Substitutions in a nanobody against a Streptomyces C40 family peptidase

The target is a C40 family peptidase from Streptomyces, possibly a single domain of it: LGDDSSASGRAAAAFSAAQSKIGSPYVYGASGPSSYDCSGLTSWAYAQAGVSIPRTSEAQAGIGTRLTRSQLQVGDLVFFFNDLHHVGLYAGNGQILHAPRTGTVVRYESMDTIGGPFMFGVRV

The starting binder is a nanobody, numbered sequentially along its chain: QVQLQESGGGLVQAGGSLRLSCAASGTTRPFDDAGWYRQAPGKERELVAGISGGGITGYADSVKSRFTISRDNAKNTVYLQMNSLKPEDTAVYYCAARRYDPTWTRYWGQGTQVTVSS

Here is the predicted structure of the unmutated complex.
Amino acid sequence: LGDDSSASGRAAAAFSAAQSKIGSPYVYGASGPSSYDCSGLTSWAYAQAGVSIPRTSEAQAGIGTRLTRSQLQVGDLVFFFNDLHHVGLYAGNGQILHAPRTGTVVRYESMDTIGGPFMFGVRV
Amino acid sequence: QVQLQESGGGLVQAGGSLRLSCAASGTTRPFDDAGWYRQAPGKERELVAGISGGGITGYADSVKSRFTISRDNAKNTVYLQMNSLKPEDTAVYYCAARRYDPTWTRYWGQGTQVTVSS
């Protein structure tokens, strides 16, 4: 990928990388190249953009300034549930790209159907 | 009420092995998945291994080929076999188990210390 180090360049590269993994199975504990959990996908995706972020969703939630829903841009990390145990990449139009849970695959999903509350976003 | 209890930690020489167990009590309903985390002093808690209800496993790169996660559904217990231990594996190890009810729930154990001496 390119060497654009701006937030929008990193986010675009990470999001593009995650798109290439649509259909990959969810596996708890996995971070690629063939299977992912929620934070494994986001950490793998940002690694493809040249950015290291922590492995767990809870740790990823602390790496930057919290964003409201209206502030989200494509590629931002988006966190769910009060204990922050779920994360995805914002995909625009109220959707995320994520690895949801055992028995599913990397896919798009509405932020309103995740099964728990949106908490905040983080720009890497 | 659901409780998870780890056991099997302790002091071991580098190159040695330990087997951690995580026994669940307060429930007979199976979990959808389970995993082991570890936290060394001054470090973030990290996920080292996960296992689904169907037996599919995932591992952190730092422990691949050395650690094996498994489960015994009859005993409602999850195991972590740790071989070829290194001083870098020294940490408190926590088990976690999850259910995907209408609301996702994650249960944590209290932790067991693993210390690997050179």
């Amino acid at each position: 990928l390119g060497d654009d180090s701006s937030a929008s360049g990193r986010a675009a590269a990470a999001f593009s990388a995650a798109q290439s993994k649509i259909g990959s199975p969810y596996v708890y504990g996995a971070s690629g190249p063939s299977s992912y959990d929620c934070s494994g996908l986001t950490s793998w995706a940002y690694a493809q953009a040249g950015v290291s972020i922590p492995r767990t969703s809870e740790a990823q939630a602390g790496i930057g300034t919290r964003l409201t829903r209206s502030q989200l841009q494509v590629g931002d990390l988006v966190f769910f549930f009060n204990d922050l145990h779920h994360v995805g990449l914002y995909a625009g139009n109220g959707q995320i790209l994520h690895a949801p849970r055992t028995g599913t695959v990397v896919r798009y999903e509405s932020m309103d159907t995740i099964g728990g509350p949106f908490m905040f976003g983080v720009r890497v | 009420q659901v409780q998870l209890q780890e056991s099997g930690g302790g002091l071991v020489q580098a190159g040695g092995s330990l087997r951690l167990s995580c026994a669940a009590s307060g429930t007979t309903r199976p979990f959808d998945d389970a995993g082991w985390y570890r936290q060394a002093p001054g470090k973030e808690r990290e996920l080292v291994a996960g296992i689904s209800g169907g037996g599919i496993t995932g591992y952190a790169d730092s422990v691949k080929s050395r650690f094996t996660i498994s489960r015994d559904n009859a005993k409602n217990t999850v195991y972590l076999q740790m071989n070829s231990l290194k001083p870098e594996d020294t940490a408190v190890y926590y088990c976690a188990a999850r259910r995907y009810d209408p609301t996702w729930t994650r249960y944590w154990g209290q932790g067991t210390q693993v210390t690997v001496s050179s």

All structures and effects described here are computed rather than measured, and may not reflect real binding.

The first round tries Arg106Tyr in the binder's CDR3. The starting design, our baseline, has no dependable placement on the target, so Arg106 has no known partners. Introduced into the binder, Arg106Tyr gives a lower predicted affinity. The variant's placement is also uncertain, so contacts cannot explain the loss.

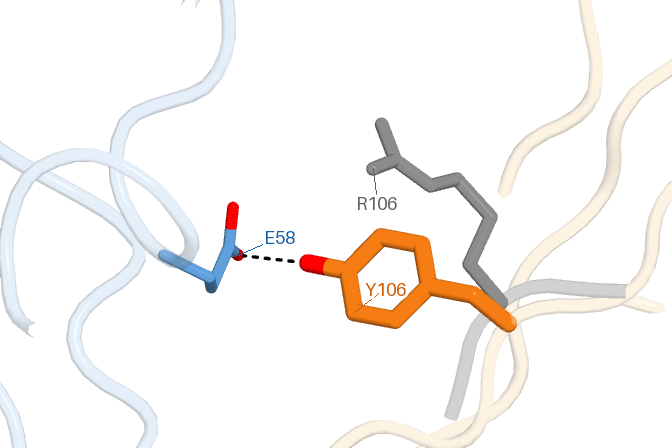
Arg106Tyr near target Glu58, with the old binder laid onto the new pose, the old side chain gray, the new one orange and target residues blue. Dashes in these pictures mark polar contacts in a single prediction; the text follows the consensus of the predictions, so the two can differ.

Next, Gly58Tyr puts an aromatic ring on a CDR2 position with no side chain and no established contacts. With Gly58Tyr, the binder likely ranks below the baseline. The model still cannot settle how the proteins meet, and glycine stays.

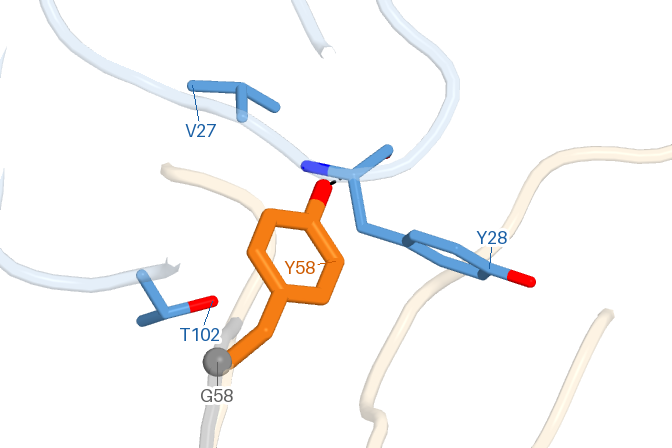
Gly58Tyr with target Val27, Tyr28 and Thr102, the old binder laid onto the new pose.

Gly50Leu adds a branched hydrophobic group to another CDR2 glycine, whose partners are likewise unknown. Here is what it does to this binder: it lowers predicted affinity. No reliable pose emerges to show why.

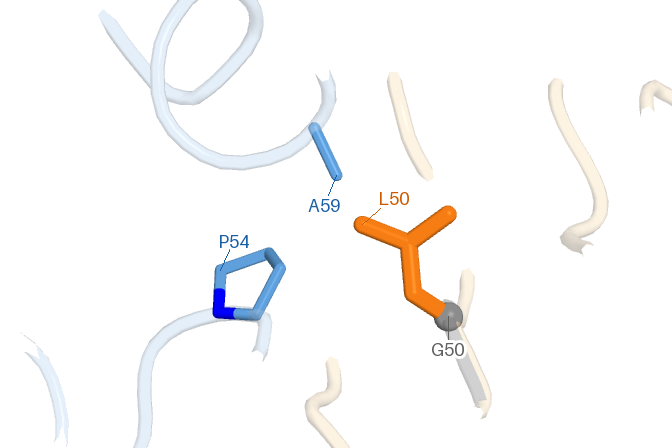
Gly50Leu with target Pro54 and Ala59, the old binder laid onto the new pose.

Gly58Trp returns to the binder's Gly58, still unplaced, with the largest side chain available. Once it is made, the modelled interaction is undermined. The pose remains unresolved, but two aromatics have now lost here, which may point to a limit on bulk.

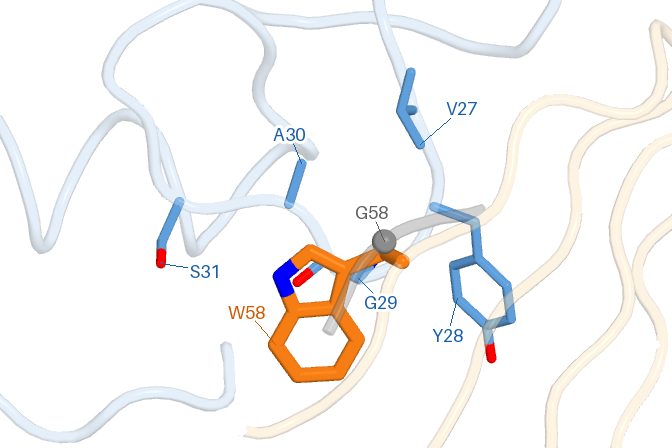
Gly58Trp beside target Val27, Tyr28, Gly29, Ala30 and Ser31.

In CDR1, Gly35Trp replaces another glycine without assigned contacts. My read on this prediction: probably a loss in affinity. Tryptophan needs far more room than glycine, though without a trustworthy complex we cannot say that crowding is the cause.

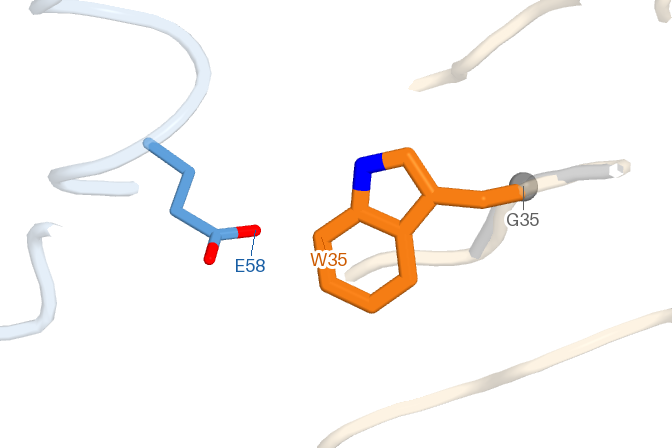
Gly35Trp near target Glu58, the old binder laid onto the new pose.

Trp104Val goes the other way, shrinking a CDR3 aromatic whose contacts are not yet defined. The predicted interaction between the target and this variant suffers. Its placement is doubtful too, so we can only suspect that the ring offers useful surface.

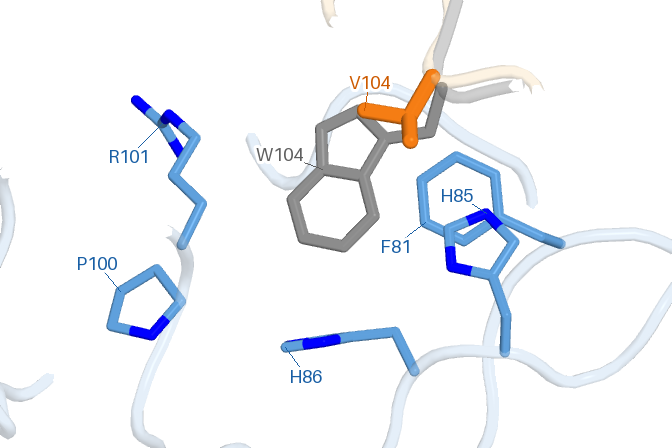
Trp104Val with target Phe81, His85, His86, Pro100 and Arg101.

Arg98Pro removes a positive charge from CDR3 and restricts the backbone, again where partners are unknown. Introduced into the binder, it compromises the expected affinity. No credible pose separates the two effects, and the starting design remains the baseline.

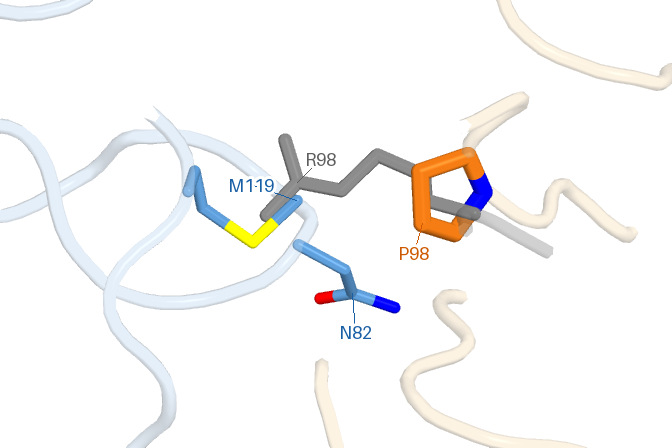
Arg98Pro with target Asn82 and Met119, the old binder laid onto the new pose.

Gly58Val gives the binder's unplaced Gly58 a compact, branched side chain. With Gly58Val, the binder likely ranks above the baseline. The complex now takes a defined pose, with Val58 resting against target Gly29 and Ala30. Those small loop residues plausibly allow a close nonpolar fit that glycine cannot fill and that tyrosine and tryptophan are too large for. Val58 is carried forward.

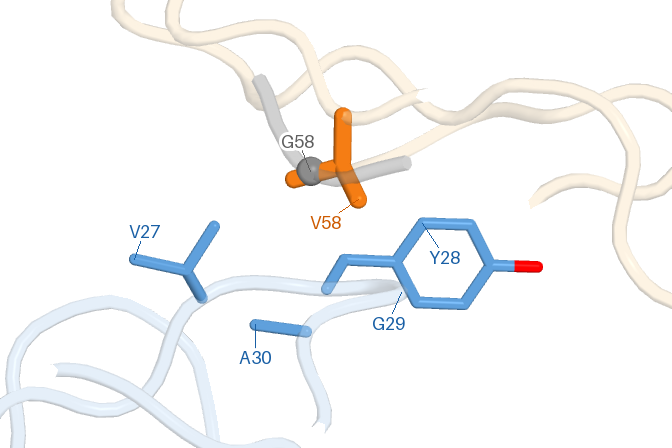
Gly58Val beside target Val27, Tyr28, Gly29 and Ala30.

Thr105Gly removes a CDR3 side chain that only grazes target His85. Here is what it does: it raises predicted affinity. Gly105 touches His85 just as lightly, but the binder gains hydrogen bonds elsewhere, from Arg98 to target His85 and from Trp108 to target Glu58. Glycine's flexibility may let the loop settle so that other residues reach their partners. Gly105 joins the baseline.

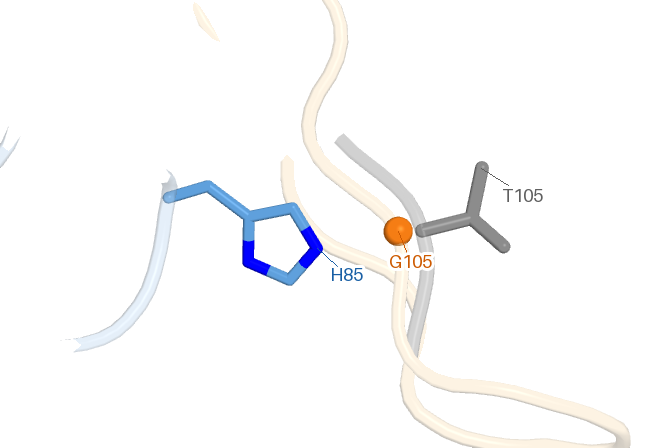
Thr105Gly beside target His85.

Trp104Lys replaces a binder ring that now lies against target Phe81, His86, Pro100 and Arg101. Once it is made, the modelled interaction is weakened. Lys104 merely brushes target Asp83, and the interface rearranges. Binder Arg98 trades its hydrogen bonds to target His85 for one to Tyr26, and binder Glu44 leaves target Pro54. Binder Tyr100 meets target Phe81 and the Gly105 backbone bonds to target Asp83, evidently without making up the loss. Since valine also loses here, this patch probably needs a broad, flat side chain. Tryptophan stays.

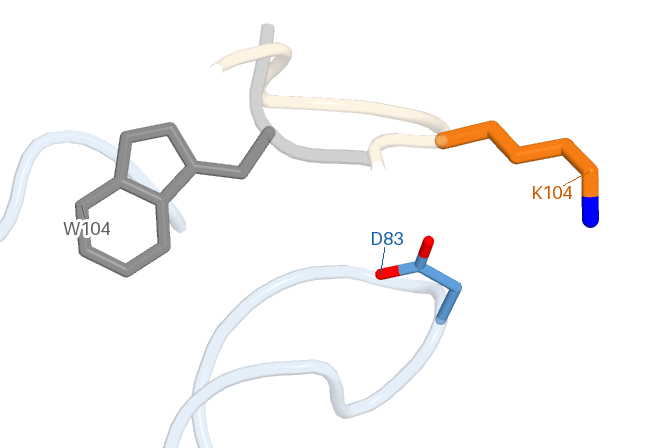
Trp104Lys near target Asp83, the old binder laid onto the new pose.

Gly105Gln places a long polar side chain where the binder's glycine skims target His85. My read on this prediction: probably a loss in affinity. Glutamine makes no more of His85, and binder Glu44 loses its packing on target Pro54. Both threonine and glutamine trail glycine, suggesting that this position serves the loop's shape more than direct contact. Gly105 is kept.

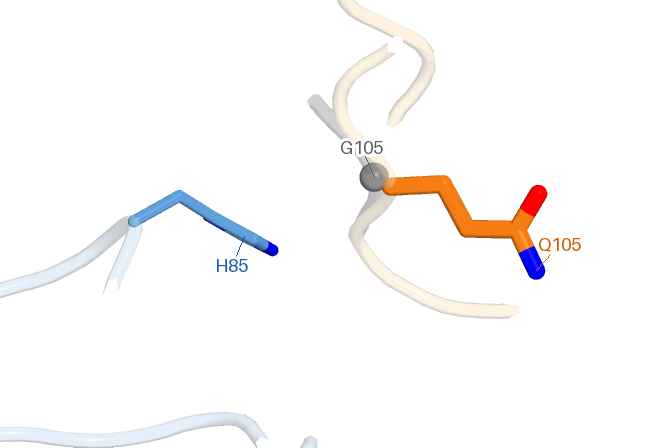
Gly105Gln beside target His85.

Ser52Thr adds a methyl group to a CDR2 serine that has no lasting contact with the target. The predicted interaction with this variant suffers. Thr52 comes just within reach of target Val27 and Tyr28, and such faint contacts do not explain the decline. Serine remains.

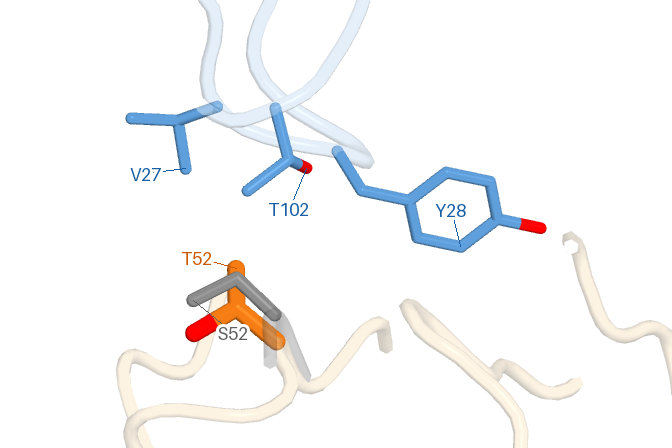
Ser52Thr with target Val27, Tyr28 and Thr102.

Ala96Glu brings a negative charge to a CDR3 position where alanine lightly touches target Tyr28. Introduced into the binder, it gives a greatly improved predicted affinity. Glu96 forms a hydrogen bond with Tyr28, while the binder's Tyr37 gives up its own bond to that residue and its packing on target Thr56. Binder Glu44 also leaves target Pro54. Further along CDR3, Trp104 now packs against target His85, and Arg106 gains a salt bridge and a backbone hydrogen bond with target Asp83.

The gain comes even though Glu96 sits near the like charge of target Glu58. A reasonable inference is that the bond to Tyr28 and a better seated CDR3 outweigh the repulsion, which the positive Arg106 may also soften. Glu96 enters the baseline.

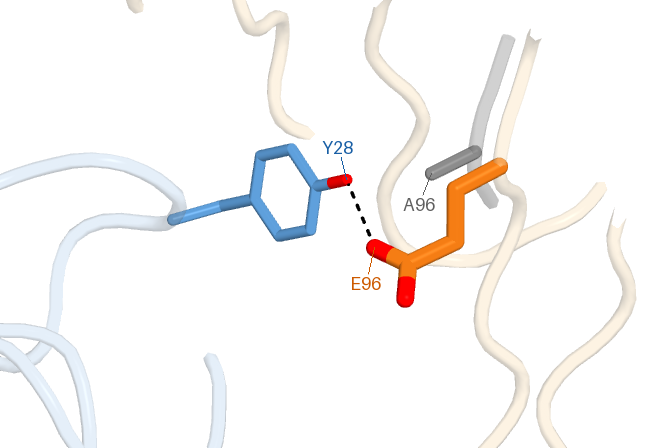
Ala96Glu beside target Tyr28.

Arg106Asn shortens and neutralizes a binder residue that forms salt bridges with target Glu58 and Asp83, bonds to the Asp83 backbone and packs against His85. With Arg106Asn, the binder likely ranks below the baseline. Asn106 retains only the His85 packing. Binder Tyr37 regains its bond to target Tyr28, and binder Arg98 switches from the target's His85 backbone to Tyr26. The acidic pair seems to call for a long, positive side chain, which also fits the earlier loss with tyrosine. Arginine stays.

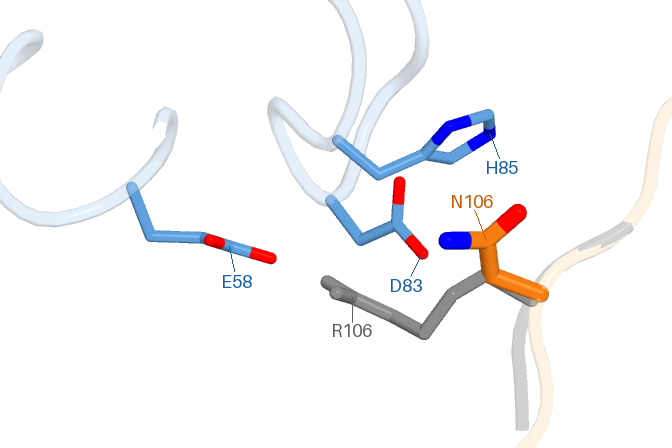
Arg106Asn with target Glu58, Asp83 and His85.

Thr103Ser trims a methyl group from a CDR3 residue that makes no consistent target contact. Here is what it does: it leaves predicted affinity about the same. Serine does not engage the target either, so the methyl probably matters little. The baseline keeps threonine.

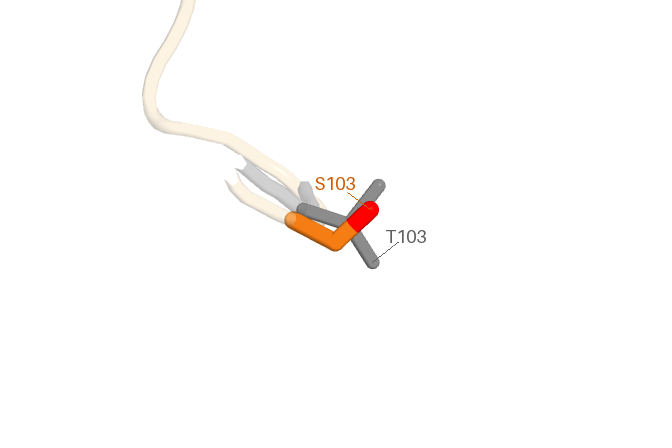
Thr103Ser, with no target residue close enough to be drawn.

The best design overall carries Gly58Val, Ala96Glu and Thr105Gly. It is predicted to bind far better than the start, although its modelled interface is only moderately certain.

Its sequence is: QVQLQESGGGLVQAGGSLRLSCAASGTTRPFDDAGWYRQAPGKERELVAGISGGGITVYADSVKSRFTISRDNAKNTVYLQMNSLKPEDTAVYYCEARRYDPTWGRYWGQGTQVTVSS

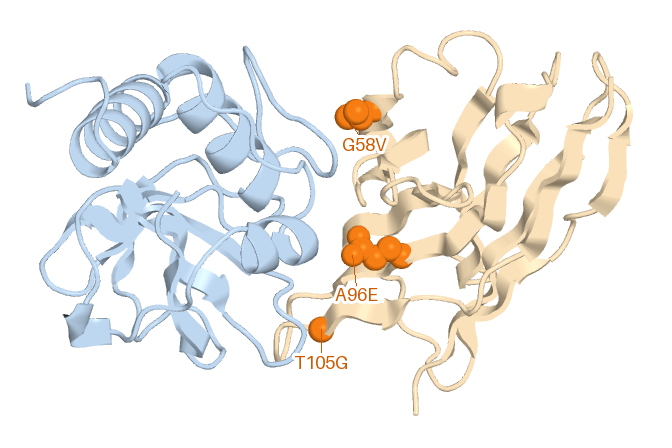
The final complex, with the target pale blue, the binder pale orange and the side chains that differ from the start as orange spheres.

Against this target, the predictions favor an interface carried mainly by CDR3. They favor a large aromatic at binder position 104, covering target Phe81, His85, His86, Pro100 and Arg101, and arginine at 106, pairing with target Glu58 and Asp83. Target Tyr28 is the other focus: binder Glu96 forms a hydrogen bond with it, while binder Arg98 packs against it and bonds to the target's His85 backbone. Beside Tyr28, target Gly29 suits a compact hydrophobic partner such as binder Val58. Glycine is preferred at binder position 105, apparently for the freedom it gives the loop.

Other binder residues support the modelled interface but go untested. Asp33 lies against target Tyr28 and bonds to Thr102, framework Leu47 meets target Gly29, and Tyr100 rests on target Arg101.

The predictions argue against giving up the binder's ring at 104 or its charge at 106, and against aromatics at 58, threonine or glutamine at 105, and threonine at 52. They also disfavor Gly35Trp, Gly50Leu and Arg98Pro, though those results come from uncertain poses and teach less about the target's surface.